# Shaping a nanobody against RelE

How can a binder cover greasy side chains without stranding the charges beside them? That is the problem posed by this site on RelE, a bacterial addiction module toxin. Its helices and strands offer leucine, isoleucine and valine close to lysine and glutamate, and a charge taken out of water generally needs a new partner.

The target sequence: MNLTLIITPEFARAVKSLLKKYRLILNDLKTLEQELSTGEAKAVELGRNCYKTRLPNSSIPVGKSGGFRIIYFYKKDDKIYLLDIYSKTEMGNIRDARLIEILKSNHLE

The starting nanobody: DVQLVESGGGLVQPGGSLRLSCAASESISGMPILAWYRQGPGEQRELVAVIFSFRSTYYADSVKGRFTISRDNAKNMVYLLMSNLRPEDTAVYYCNRASDSPWGQGTQVTVSS

Residues are numbered sequentially along each chain, without an antibody numbering scheme. Every structure and outcome here is a computed prediction, and nothing is measured. Each trial edits the incumbent, meaning the best design so far, and is compared with it.

## CDR2 and CDR3

Problem: Trial 1 puts a long cation into CDR2 with S56R. What happens?

Solution: The modelled interface deteriorates sharply, and the starting design stays. Binder Ser56 touches target Lys16 and forms a hydrogen bond with it, whereas the arginine variant has no reliable pose. Bulk and positive charge beside a lysine are plausible causes.

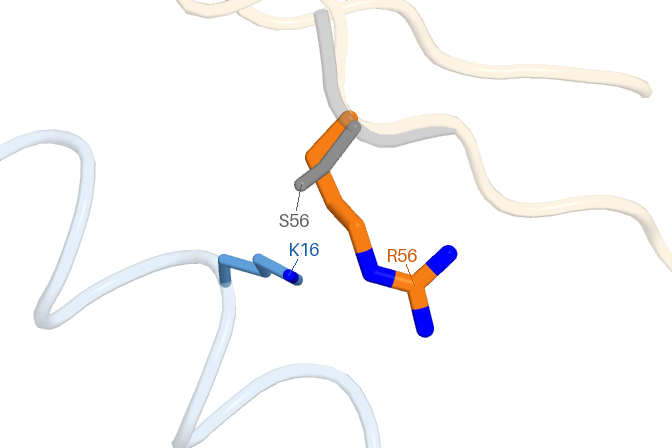
S56R laid onto the earlier pose near Lys16, with the old side chain gray, the new one orange and target residues blue. Here and below, any dashes link polar atoms that lie close in one sampled model; only those that persist from model to model count as bonds in the text.

Problem: Can a polar amide replace a CDR2 aromatic ring, as F52Q asks in trial 2?

Solution: The variant is predicted to bind far worse and is dropped. Binder Phe52 rests against target Lys16, whose side chain is mostly hydrocarbon. With glutamine the binder cannot be placed confidently, which suggests that this spot needs a nonpolar surface.

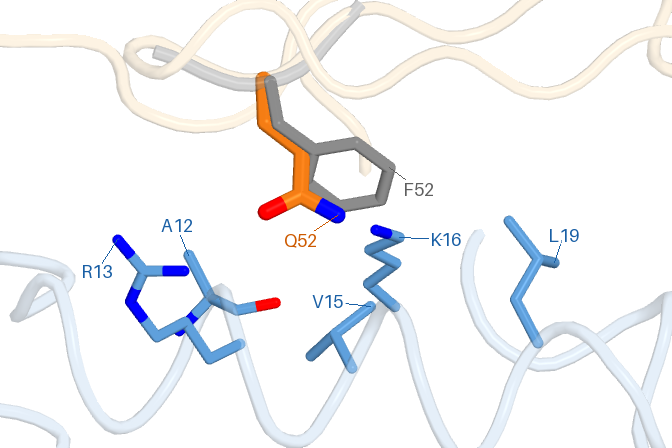
F52Q laid onto the earlier pose, with target Ala12, Val15, Lys16 and Leu19.

Problem: Trial 3 pairs S56A in CDR2 with S99N in CDR3. How do they fare together?

Solution: The pair is expected to hurt badly, so neither is kept. Alanine lacks the hydroxyl that binder Ser56 offers target Lys16, while binder Ser99 bonds to target Lys30 through a backbone hydrogen bond. The variant's pose is uncertain, and the blame cannot be divided.

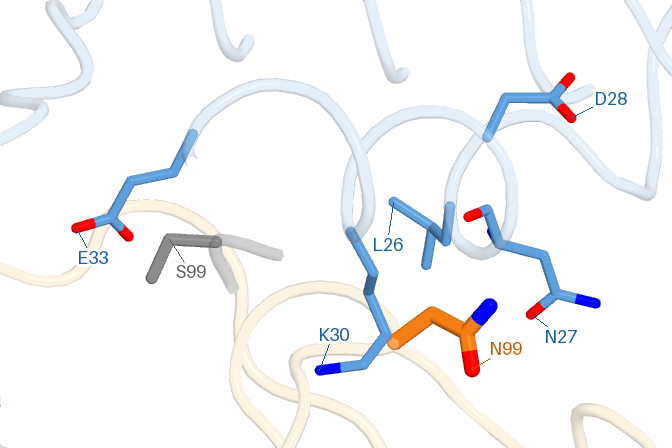
S99N laid onto the earlier pose, near target Leu26, Asn27, Lys30 and Glu33.

Problem: What follows when trial 4 makes the base of CDR3 hydrophobic with N96I?

Solution: Predicted binding is much worse, and the edit is discarded. Binder Asn96 forms a hydrogen bond with target Lys30, which an isoleucine side chain cannot do. No dependable pose emerges, perhaps because that charge loses a partner.

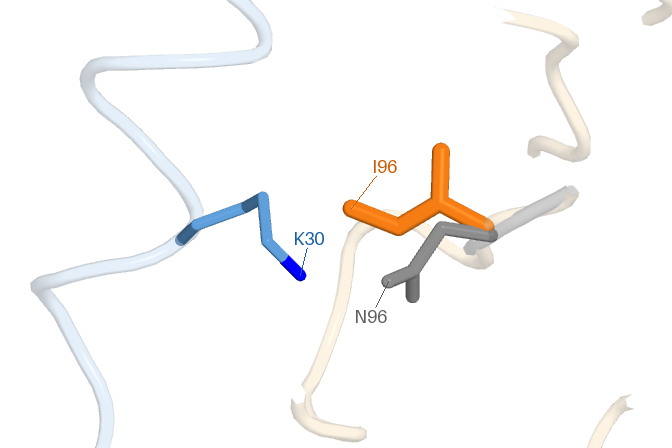
N96I laid onto the earlier pose beside target Lys30.

Problem: Trial 5 adds a single carbon to CDR2 with V50I. Does it matter?

Solution: The modelled interface deteriorates greatly, so valine stays. Binder Val50 sits against target Leu19 and Leu26. Isoleucine keeps the chemistry yet leaves the placement in doubt. Crowding is possible, but the contacts do not establish it.

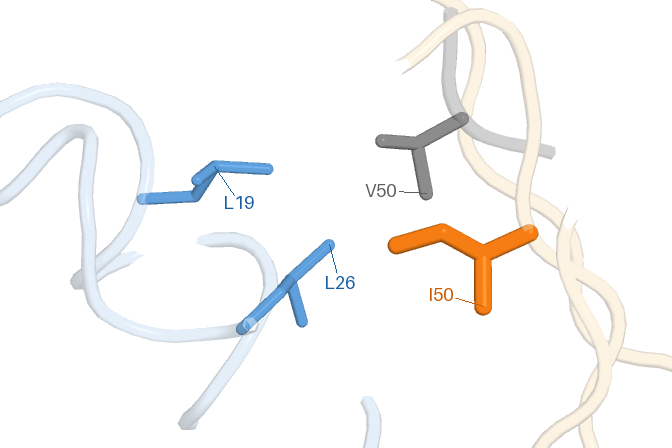
V50I with target Leu19 and Leu26.

Problem: How does arginine do in CDR2 when trial 6 tries F52R?

Solution: It is expected to hurt severely and is rejected. The contact of binder Phe52 with target Lys16 gives way to an unsettled pose. Charge repulsion may contribute, but neutral glutamine also fails, so losing hydrophobic character is the likelier shared cause.

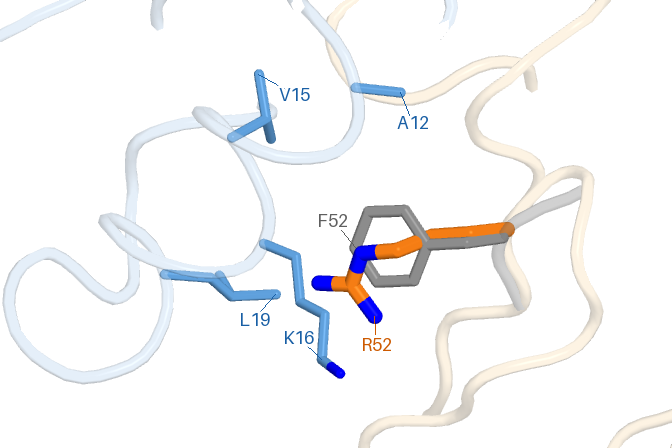
F52R laid onto the earlier pose, with target Ala12, Val15, Lys16 and Leu19.

## Across the CDR loops

Problem: Trial 7 places leucine in both CDR1 and CDR2 through P32L and F52L. What results?

Solution: The modelled interface improves, and this design becomes the incumbent. The pose shifts. Where binder Pro32 touches only target Ile7, Leu32 reaches Leu5, Ile7, Leu82 and Glu33, with a backbone hydrogen bond to Glu33. Binder Leu52 lies on target Ala12 and Val15, whereas Phe52 lies on Lys16.

Elsewhere, binder Ile33 trades target Ala12 and Val15 for Leu29, and binder Phe54 leaves Ala12. Binder Arg97 now lies along target Lys30 and forms a salt bridge with Glu33. A closer match of hydrophobic surfaces may explain the gain, though neither edit can claim it alone.

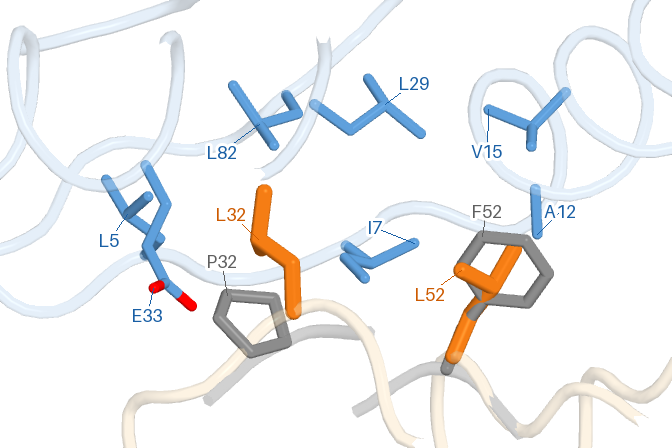
P32L and F52L, with the old binder laid onto the new pose near target Leu5, Ile7, Ala12, Val15, Glu33 and Leu82.

Problem: What is a negative charge in CDR3 worth when trial 8 removes it with D100N?

Solution: Predicted binding is about the same, and the incumbent stays. In the shifted pose, binder Asp100 forms a salt bridge with target Lys30. Asparagine substitutes a hydrogen bond and preserves both the packing and the backbone bond with target Asn27. A neutral polar partner apparently suffices.

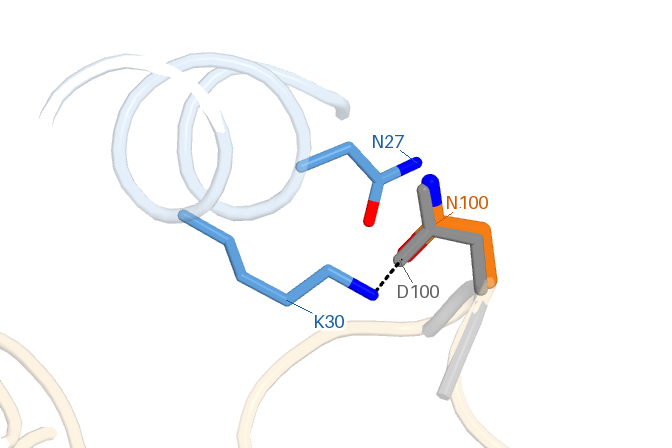
D100N with target Asn27 and Lys30.

Problem: Trial 9 trims a CDR1 side chain to a methyl group with I33A. Which way does the prediction move?

Solution: The design is predicted to bind better and becomes the incumbent. Binder Ile33 presses on target Leu26 and Leu29, which alanine only grazes, and the binder's framework Leu47 loses Leu26 too. Lost contacts do not explain a gain. Perhaps the branched isoleucine fits awkwardly in the shifted pose.

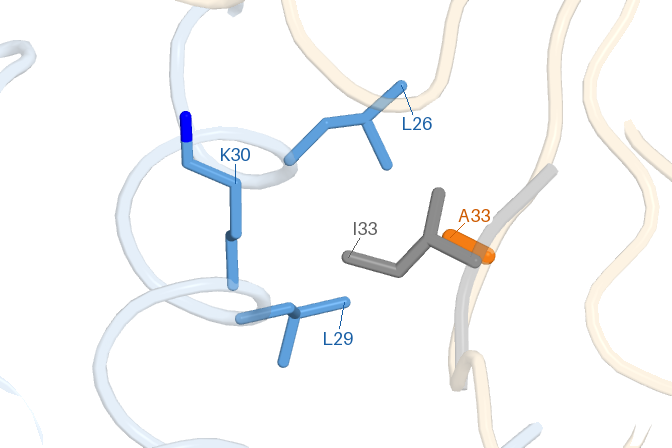
I33A with target Leu26, Leu29 and Lys30.

Problem: Are two cations interchangeable in CDR3, as R97K asks in trial 10?

Solution: The swap is expected to hurt greatly, and arginine is retained. Binder Arg97 lies against target Lys30 and pairs with Glu33, but the lysine variant finds no trustworthy pose. Arginine's reach and its flat guanidinium group, with several hydrogen-bond donors, probably matter beyond charge.

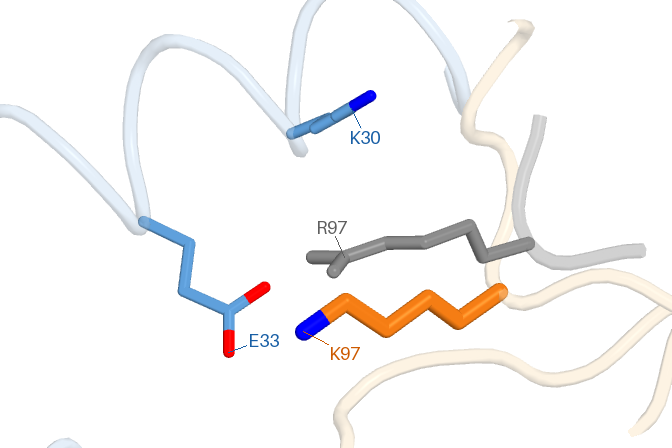
R97K with target Lys30 and Glu33.

Problem: Trial 11 exchanges a CDR2 ring for a small amide with F54N. What does that do?

Solution: The modelled interface improves, and the edit joins the incumbent. Binder Phe54 has no consistent target contact at this stage, whereas Asn54 settles against target Ile7. Binder Asp100 meanwhile loses its backbone bond with target Asn27. The smaller residue may simply fit where the ring cannot.

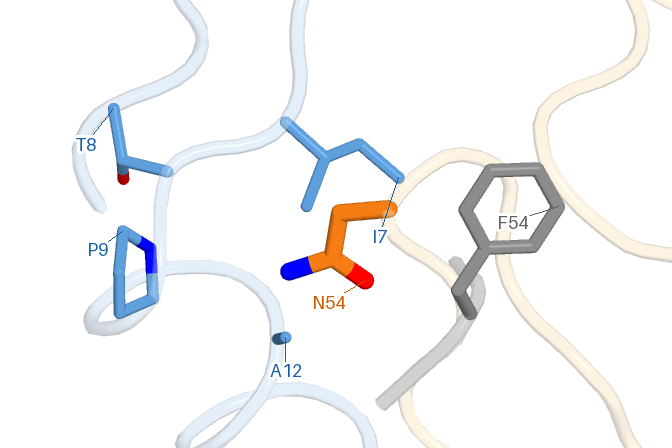
F54N, with the old binder laid onto the new pose near target Ile7, Thr8, Pro9 and Ala12.

Problem: What happens when trial 12 adds both bulk and charge to CDR3 with A98F and S101D?

Solution: The variant is predicted to bind much worse, and both edits are dropped. Binder Phe98 touches target Leu26, Asn27 and Lys30, just as Ala98 does. Binder Asp101 turns the serine's hydrogen bond with Lys30 into a salt bridge, but binder Arg97 loses its packing against that lysine. Crowding around Lys30 could be responsible, though neither edit is tested alone.

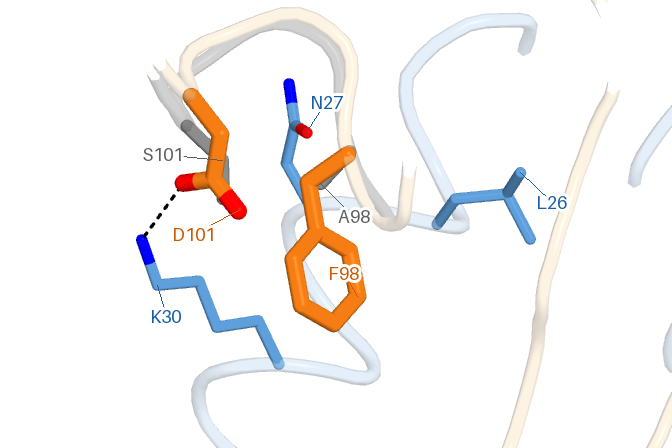
A98F and S101D with target Leu26, Asn27 and Lys30.

## CDR1

Problem: Trial 13 replaces a flexible nonpolar side chain with an amide through M31N. How does it fare?

Solution: The modelled interface holds level, so methionine remains. Binder Met31 only brushes target Glu33, while asparagine forms a hydrogen bond with it. The new bond may merely replace one that water already supplies.

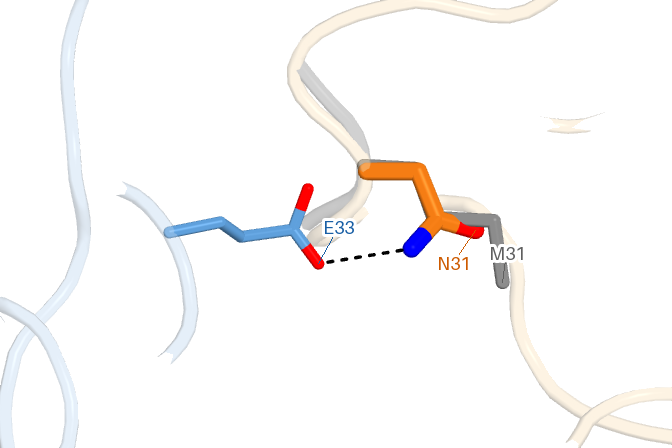
M31N beside target Glu33.

Problem: What does an acid in place of glycine do when trial 14 makes G30D?

Solution: Predicted binding hardly changes, and the edit is not kept. Binder Gly30 skims target Glu33, and aspartate skims both Thr4 and Glu33. The position seems too peripheral for the charge to count.

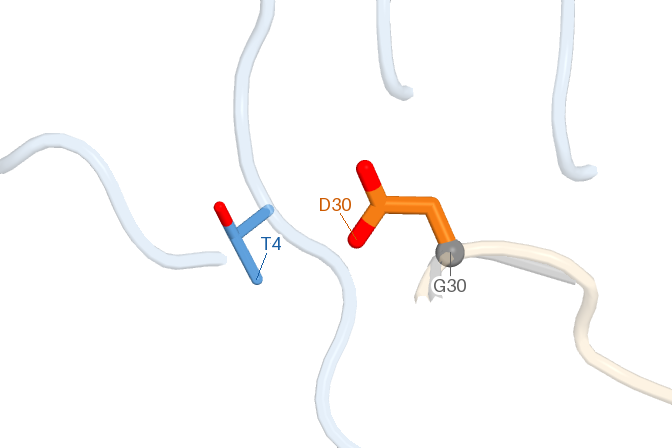
G30D beside target Thr4.

Problem: Trial 15 gives position 33 a polar side chain with A33N. What is the effect?

Solution: The edit is expected neither to help nor to hurt, and alanine stays. Where binder Ala33 makes only glancing contact, asparagine rests on target Leu26 and Leu29 and bonds to the backbone of Leu26. Binder Leu47 regains Leu26, and binder Asp100 recovers its backbone bond with target Asn27. These additions bring no net gain, possibly because burying an amide has its own cost.

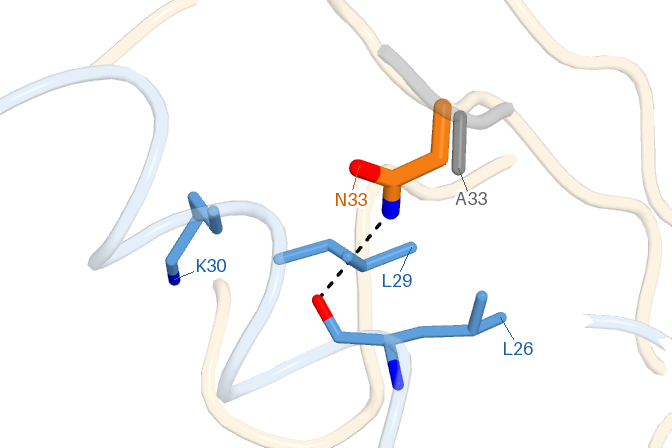
A33N with target Leu26, Leu29 and Lys30.

Problem: Does the position of a side-chain branch matter when trial 16 tries L32I?

Solution: The design is predicted to bind about as well, and leucine is retained. Binder Ile32 keeps target Ile7 and Glu33, including the backbone bond, but loses the reach of Leu32 to Leu5 and Leu82. Binder Val50 picks up target Leu19, which may compensate.

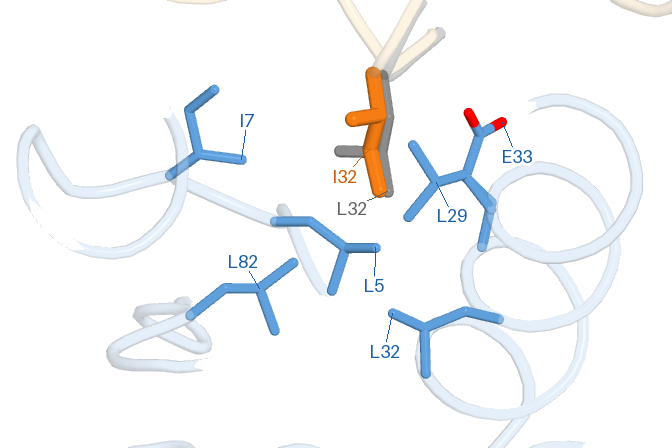
L32I with target Leu5, Ile7, Glu33 and Leu82.

## The flank of CDR2

Problem: Trial 17 turns an aromatic residue into an acid with Y58E. What follows?

Solution: The modelled interface is essentially unchanged, so tyrosine stays. Binder Tyr58 and Glu58 both lean on target Leu19, and the acid gains no salt bridge. Its hydrocarbon stem may provide all the contact needed.

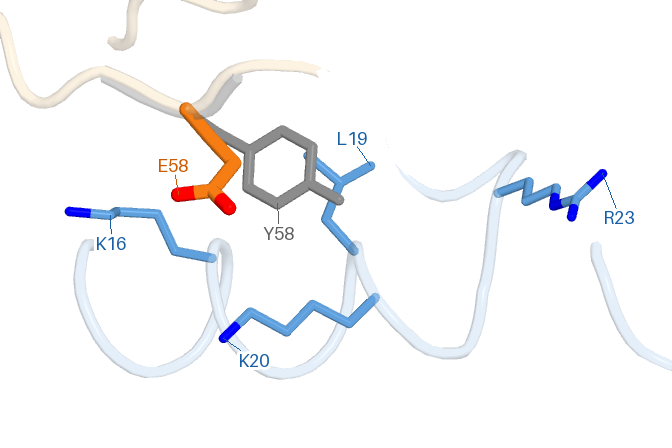
Y58E with target Lys16, Leu19, Lys20 and Arg23.

## The whole interface

The best design carries P32L, I33A, F52L and F54N. It has a confident modelled interface and is predicted to bind far better than the start.

Its sequence: DVQLVESGGGLVQPGGSLRLSCAASESISGMLALAWYRQGPGEQRELVAVILSNRSTYYADSVKGRFTISRDNAKNMVYLLMSNLRPEDTAVYYCNRASDSPWGQGTQVTVSS

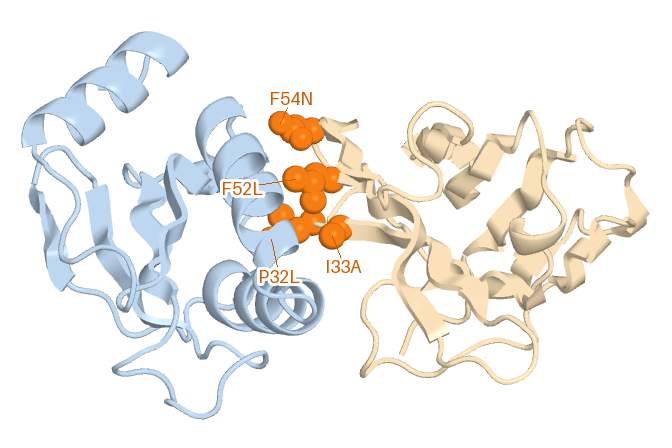
The final complex, with the target pale blue, the binder pale orange and side chains that differ from the start as orange spheres.

What does RelE want from a binder? The predictions favor aliphatic side chains on its hydrophobic patch: leucine or isoleucine at binder position 32, against target Ile7 and Glu33, and leucine at 52, against Ile7, Ala12 and Val15. Binder Val50 covers target Leu26, while Leu47 and Tyr58 cover Leu19. Modest size is favored nearby, with alanine or asparagine at binder position 33 and asparagine at 54.

On the polar side, the predictions favor binder Arg97 paired with target Glu33, a small Ala98, and hydrogen-bonding residues at 99 to 101 facing target Asn27 and Lys30. Position 100 need not be charged, and positions 30, 31 and 58 tolerate the polar replacements tried.

They disfavor lysine at binder position 97 and the pairing of Phe98 with Asp101. In the starting pose they also disfavor glutamine or arginine at 52, arginine at 56, isoleucine at 50 or 96, and Ala56 combined with Asn99. On this surface, fit appears to count for more than simply adding contacts.